Side-chain changes in a nanobody directed at a bacterial carrier domain

The site on this bacterial carrier domain-containing protein mixes nonpolar and acidic side chains across helices and adjoining loops. A binder must cover the oily parts without stranding carboxylates away from water. The binder here is a 118-residue nanobody, numbered sequentially along its chain. All structures and binding outcomes below come from computation, and none from experiment.

Target sequence: MNNIETKCVQLFSKIMGVPAKSIGDHSSPDTIEEWDSLLHVELIANLEKTFSIQISPEEGIELEDFKSIVSIVENKLH

Starting nanobody: QVQLVESGGGLVQPGGSLRLSCVDSRSFLNALYYNWYRQAPGKERELVAALAINGATSYADSVKGRFTISRDNAKNTVYLQMRDLKPEDTAVYYCNLHNLRRAGDTPWGQGTQVTVSS

Backbone model:
């Protein structure tokens, strides 16, 4: 697990209130009951702050699972 | 079925102001985003402003500082306050919402025409 992915797991775990070990690439609002619209936008805001990136609303809608969250952060930092 | 109805458009001079309204008359869902889009003749529909459920706002660069999105929860209405209007703002304006699960969009309505002309 690379540095970016590790930070994403820790942030996701903190925001959603779920154990870091329970988070995988396929984790989604359908598999994590805690993942709702309010926490989704809170997660996006914290990703922007933590990584000093900007995520548009259109991009935020497309973050359907944990894999996509890590991918957008990696793409924004390149 | 969610239905959003746009209103408040019109003909205005450059530098003028308009406030668009979007009434959420059938939805009881907490939307992830409420959005305003616009489409000028011969162009693709573009996102103009978004309001997230937590109150955060986002704007297209072309309208930053001139447009403000807001919501009145008691009236189930989302507003787009437009100031310092320019001819390039001429378009049909649409609202919609996005929900987190099933990523469904609302059907597009007829929109409301904004025309900025001297």
């Amino acid at each position: 697990m690379n540095n970016i992915e590790t930070k994403c797991v820790q942030l996701f775990s903190k925001i959603m209130g779920v154990p870091a070990k329970s988070i995988g690439d396929h984790s989604s609002p359908d598999t994590i009951e805690e993942w709702d619209s309010l926490l989704h936008v809170e997660l996006i805001a914290n990703l922007e702050k933590t990584f000093s990136i900007q995520i548009s609303p259109e991009e935020g809608i497309e973050l359907e699972d944990f894999k996509s969250i890590v991918s957008i952060v990696e793409n924004k930092l390149h | 079925q969610v239905q959003l109805v746009e209103s408040g458009g019109g003909l205005v001079q450059p530098g003028g102001s308009l406030r668009l309204s979007c009434v959420d008359s059938r939805s009881f869902l907490n939307a992830l985003y409420y959005n305003w889009y616009r489409q000028a003749p011969g162009k693709e529909r573009e996102l103009v402003a978004a309001l997230a459920i937590n109150g955060a706002t986002s704007y297209a660069d072309s309208v930053k500082g001139r447009f403000t999105i807001s919501r009145d929860n008691a009236k189930n209405t989302v507003y787009l306050q437009m100031r310092d209007l320019k001819p390039e703002d001429t378009a049909v304006y649409y609202c919609n919402l996005h929900n987190l699960r099933r990523a469904g969009d609302t059907p597009w309505g007829q929109g409301t025409q904004v025309t900025v002309s001297s």

The first mutant, L32M/N54R/L100Y/A103R, alters all three binding loops (CDRs) of the starting design, which has no reliable placement on the target. Carrying these changes, the modelled complex appears less stable than the starting one. The mutant is also unplaced, so contacts cannot explain the difference.

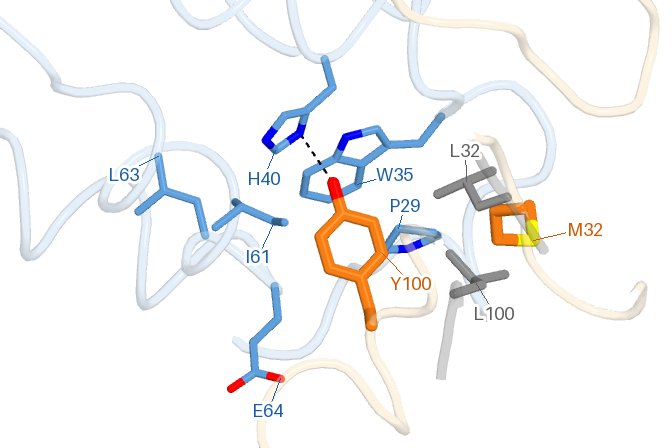
L100Y and L32M near target P29, W35, H40 and I61, with the old binder laid onto the new pose, old side chains gray, new ones orange and target residues blue. Only one of the repeated predictions is pictured each time, with dashes for its possible hydrogen bonds; the text follows the consensus of the predictions, so the two can differ.

A56R/S58Y changes two small CDR2 residues of the starting design, neither with a known partner. With the pair installed, the binder is predicted to be far superior. A defined complex emerges, in which R56 forms a salt bridge with target E48 and Y58 rests against target P57. Charge pairing and an aromatic ring against proline plausibly anchor the loop together. Both changes are carried forward.

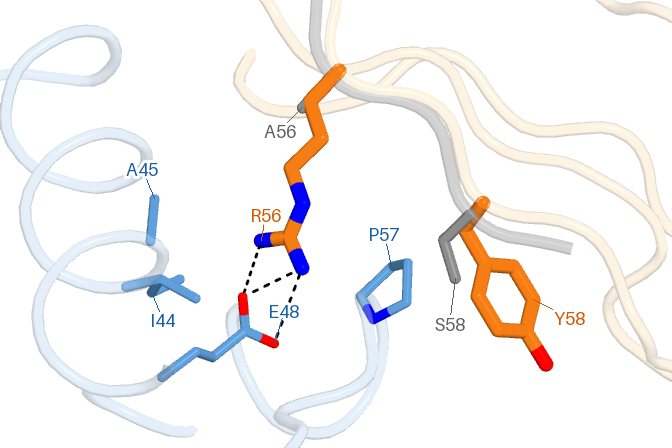
S58Y and A56R with target I44, A45, E48 and P57.

Y58L/L100Y replaces that ring and a CDR3 leucine lying against target P29, W35, D36 and H40. If tested, it is expected to come out far behind the best design so far. The binding mode becomes uncertain. Leucine lacks tyrosine's flat face, and tyrosine may be too bulky for position 100.

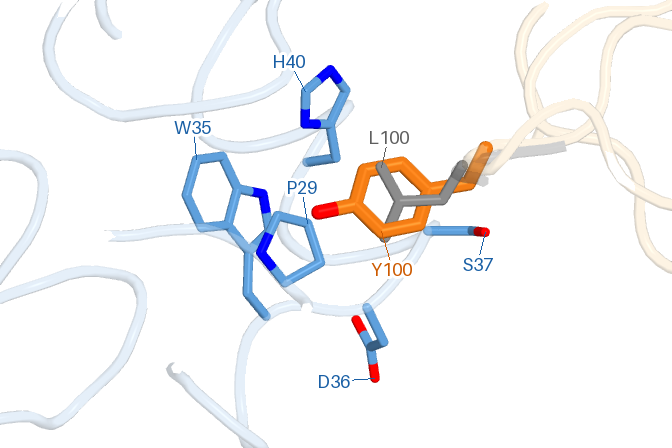
L100Y with target P29, W35, D36, S37 and H40.

L32F/Y33K/R101N/R102K alters CDR1, where L32 touches target S37, H40, V41 and I61, and Y33 covers target P57 and I61. In CDR3, R101 binds target D30 and the P29 backbone, while R102 pairs with target E62. The set is a large predicted loss for binding, leaving no dependable placement. Putting a charge on a nonpolar patch and removing one from beside an aspartate are both plausible costs.

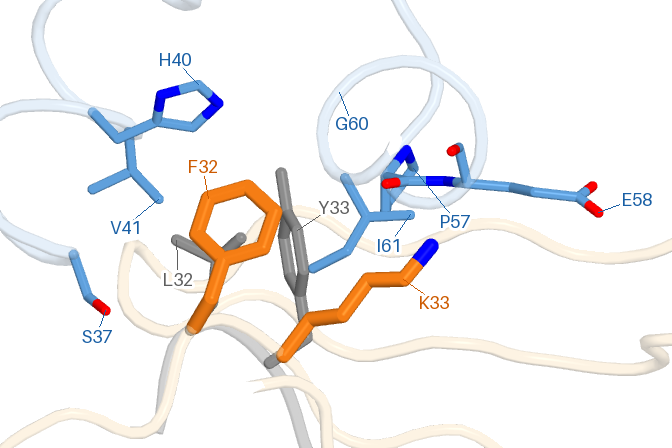
L32F and Y33K with target S37, H40, V41, P57 and I61.

Y58S/H98L exchanges the tyrosine on target P57 and a CDR3 histidine touching target I61. The variant looks, in the model, like a worse binder than the best design so far. L98 reaches target P57, E58 and I61, but S58 holds no lasting contact. The broader reach of leucine apparently does not repay the missing ring.

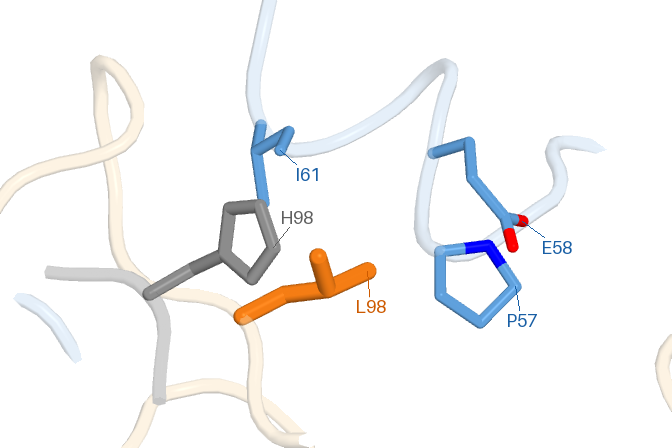
H98L with target P57, E58 and I61.

N54W/R101Q changes a CDR2 asparagine beside target V41 and the arginine paired with target D30. The variant may well bind far less tightly than the best design so far, by prediction. Its position on the target is unresolved. Glutamine cannot form the salt bridge, and tryptophan may need more room than this arrangement allows.

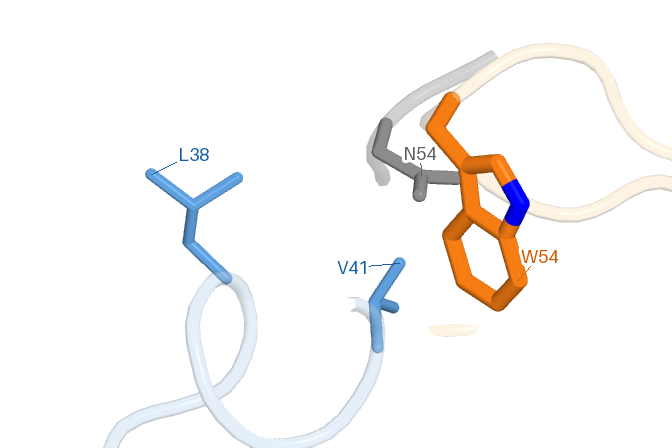
N54W with target L38 and V41.

A31V/Y58S/H98R/A103R replaces two alanines without steady partners, along with the residues touching target P57 and I61 from positions 58 and 98. Carrying these changes, the predicted complex appears less stable than that of the best design so far. No clear binding mode remains. Loss of the ring may again contribute, and arginine is an awkward neighbor for isoleucine.

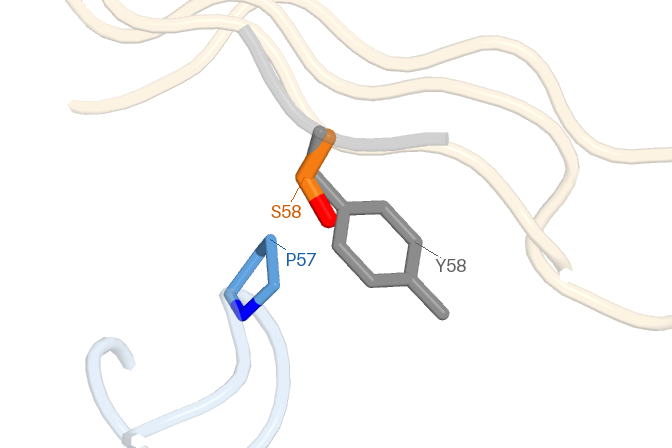
Y58S with target P57.

N30T/A31G/I53T/L100V alters N30, which makes a backbone hydrogen bond with target S37, the unengaged A31, I53 on target S37, L38 and V41, and the leucine by target W35. With these installed, the binder is expected to be inferior. T30, G31 and T53 only graze the target, and V100 trades target W35 for S37. R101 gains backbone hydrogen bonds, but both CDR3 salt bridges disappear. The smaller side chains probably loosen the fit.

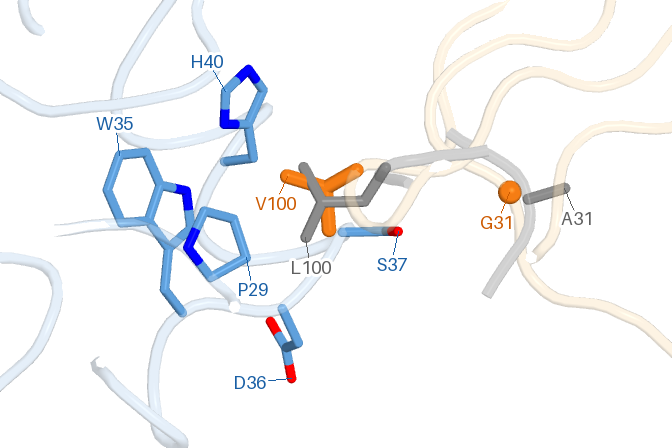
L100V and A31G with target P29, W35, D36, S37 and H40.

A50F/Y58F/L100E/R102K changes two residues touching target P57, the leucine beside target D36, and the partner of target E62. If tested, it should fall far behind the best design so far, according to the prediction. The model cannot place it reliably. Glutamate may be repelled by target D36, and phenylalanine may crowd the space that A50 occupies.

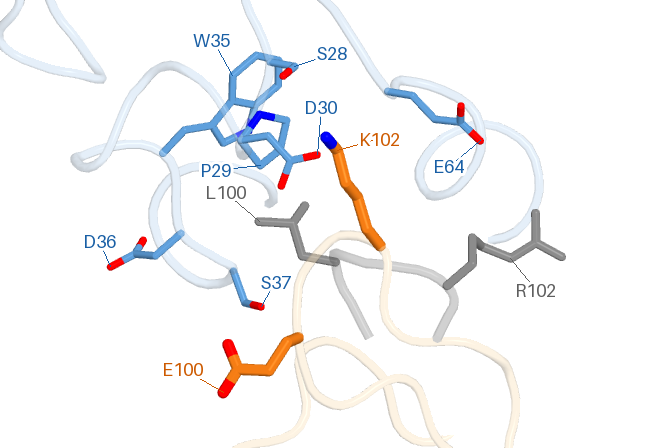
L100E and R102K near target P29, D30, W35, D36 and E64, with the variant laid onto the earlier design's pose.

R56E/Y58G/L100R/R101Q replaces the arginines paired with target E48 and D30, the ring on target P57 and the leucine by target W35. The combination is a large computed loss for binding, with no settled complex. E56 would face a like charge, while the other changes strip away nonpolar contact and a salt bridge.

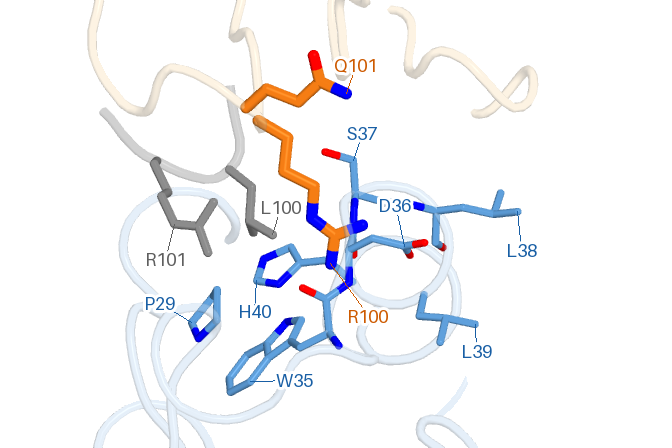
L100R and R101Q near target P29, W35, D36 and H40, with the variant laid onto the earlier design's pose.

L32Y/I53L/N54W/R56H changes three residues touching target V41 and the arginine at target E48. The modelled variant looks like a worse binder than the best design so far. The nanobody shifts, and W54 meets target I44, P57 and G60 and hydrogen-bonds to the I55 backbone. H56 hydrogen-bonds to target E48, but the salt bridges there and at target D30 are gone, as is the bond from framework Y37 to target E58. Tryptophan can thus be accommodated, seemingly at a cost elsewhere.

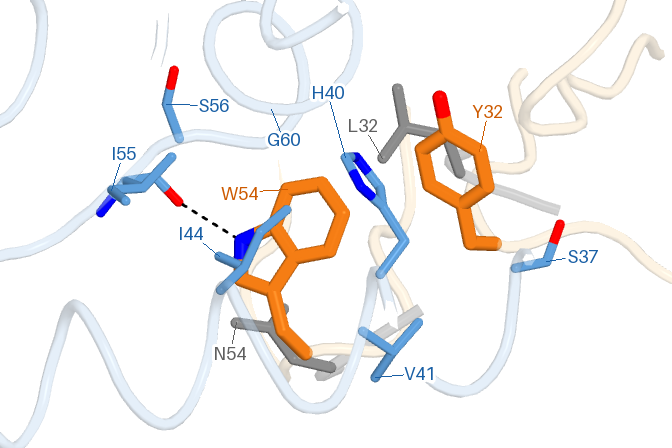
N54W and L32Y with target S37, H40, V41, I44, I55 and G60, the old binder laid onto the new pose.

N30S/R56S/Y58F/R101L alters the binder's partners for target S37, E48, P57 and D30, respectively. As modelled, this variant may well bind less tightly than the best design so far. S30 keeps the backbone hydrogen bond and F58 still covers target P57. However, S56 disengages and L101 merely leans on target P29, so the missing charge pairs are the likeliest cause.

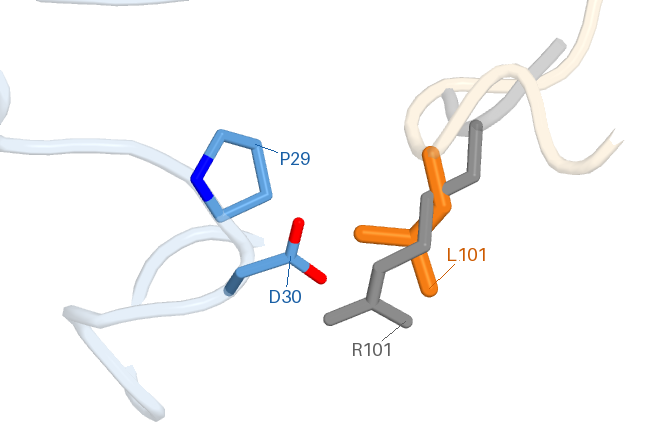
R101L with target P29 and D30.

N30K/L32S/A50D/R101M changes the residue bonded to target S37, the leucine between target V41 and I61, the alanine on target P57 and the partner of target D30. Carrying them, the computed complex appears far less stable than that of the best design so far. Its geometry is undetermined. Serine probably leaves a gap, and aspartate brings negative charge to an already acidic surface.

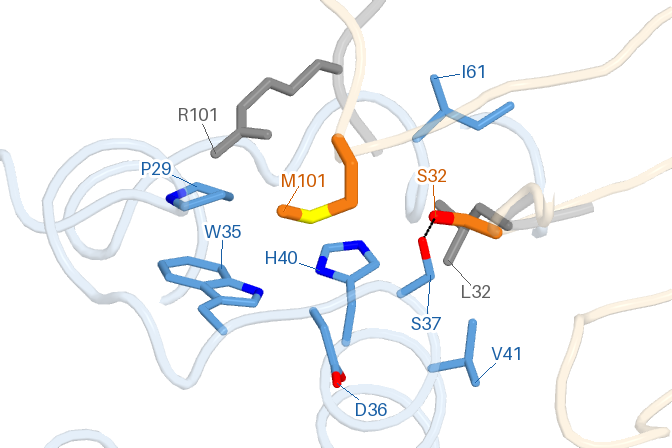
L32S and R101M with target P29, W35, S37, H40, V41 and I61.

N30Y/L100S replaces the asparagine at target S37 and the leucine against target P29, W35, D36 and H40. With both installed, the binder is predicted to be far inferior, and it finds no consistent placement. Serine would cover little of the leucine's site, although the bulk of Y30 could also be responsible.

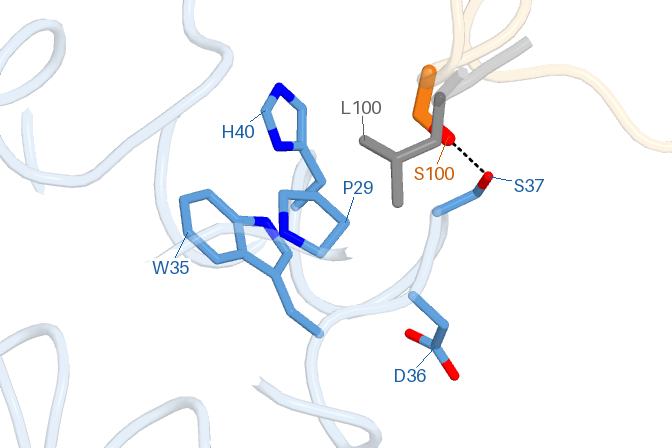
L100S with target P29, W35, D36, S37 and H40.

A31V/H98G/N99L/A103P changes the histidine touching target I61 and three residues without steady contacts. If tested, it is expected to come out far ahead of the best design so far. V31 makes a backbone hydrogen bond with target S37, and P103 settles on target I61, which G98 and L99 only brush. L100 loses target W35, and R102 loses its salt bridge with target E62. Glycine and proline may reshape CDR3 favorably, but the contacts only partly explain so large a gain. All four changes are carried forward.

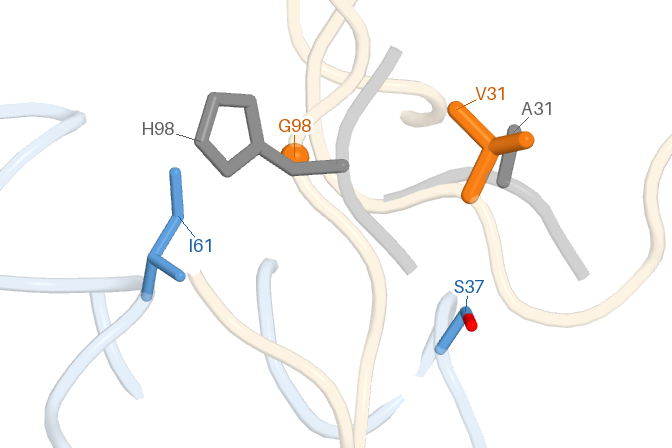
H98G and A31V with target S37 and I61.

Y33S/P103K replaces the tyrosine spanning target P57 and I61 and the new proline on I61. The pair is a large predicted loss for binding. S33 scarcely reaches target I61, K103 has no stable partner, and binder A52 leaves target V41. Uncovering the nonpolar patch probably accounts for this.

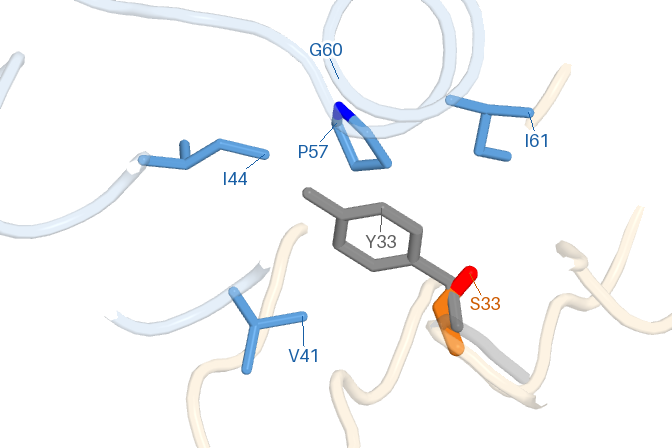
Y33S with target V41, I44, P57, G60 and I61.

Y33Q/N54I changes the same tyrosine and the asparagine beside target V41. In the model, the variant looks like a far worse binder than the best design so far. Both new residues keep their predecessors' partners, yet binder L32 and A52 lose target V41, and binder Y37 no longer lies against target E58. The ring or the asparagine may help seat the surrounding interface.

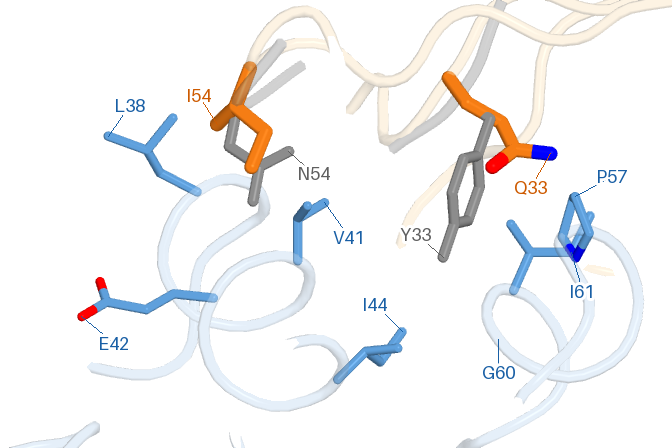
Y33Q and N54I with target L38, V41, I44, P57 and I61.

V31A/Y58D alters the valine bonded through the backbone to target S37 and the ring on target P57. By prediction, the variant may well bind far less tightly than the best design so far. A31 loses the hydrogen bond, and although D58 still touches target P57, binder R56 draws away from target A45. L100 regains target W35. Aspartate is likely a poor substitute for a ring on this acidic face.

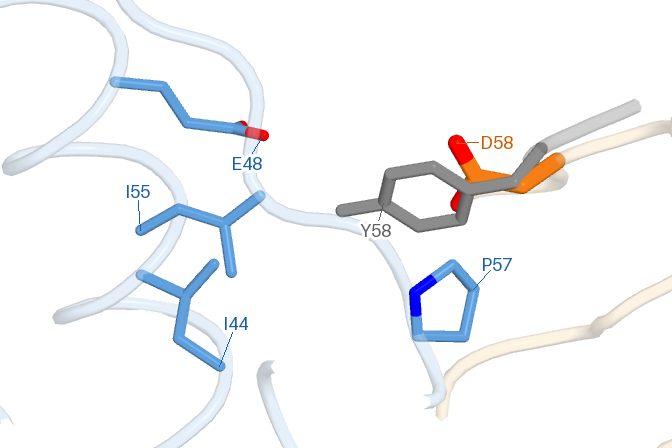
Y58D with target I44, E48, I55 and P57.

I53Y/N54V/Y58M/P103N replaces the residues on target L38 and V41, the ring on target P57 and the proline on target I61. Carrying these changes, the modelled complex appears far less stable than that of the best design so far. Y53 touches only target L38, V54 meets L38 and V41, M58 stays on P57, and N103 disengages. Binder L32 loses target V41, and framework Y37 and L47 pull back from target E58. Shape seems to matter beyond nonpolar character.

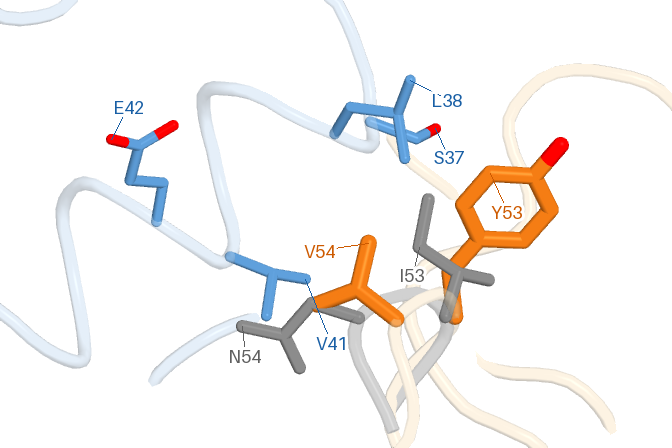
N54V and I53Y with target S37, L38, V41 and E42.

The best design overall is A31V/A56R/S58Y/H98G/N99L/A103P, which has a confidently modelled interface and is predicted to bind far better than the start.

Final nanobody: QVQLVESGGGLVQPGGSLRLSCVDSRSFLNVLYYNWYRQAPGKERELVAALAINGRTYYADSVKGRFTISRDNAKNTVYLQMRDLKPEDTAVYYCNLGLLRRPGDTPWGQGTQVTVSS

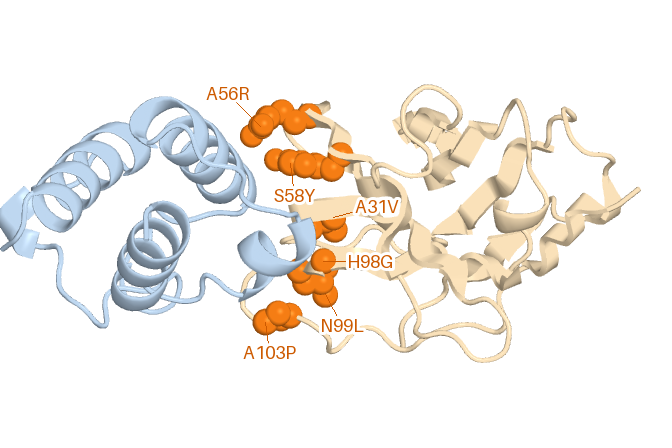
The final complex, with the target pale blue, the binder pale orange and side chains that differ from the start as orange spheres.

Every mutant combines several changes, so preferences at single positions are inferences. The predictions favor close nonpolar cover of target L38, V41, P57 and I61, supplied by binder L32, I53, a small A50 and A52, P103, and aromatic rings at 33 and 58. They favor arginines at binder 56 and 101 for target E48 and D30, whereas the pairing with target E62 appears dispensable. Leucine suits binder 100, against target P29, D36 and H40. Backbone hydrogen bonds from binder N30 and V31 to target S37, and framework Y37 and L47 at target E58, complete the interface. The predictions disfavor acidic residues at binder 50, 56, 58 and 100, small or polar replacements on the nonpolar patch, and added bulk at 32, 53 or 54.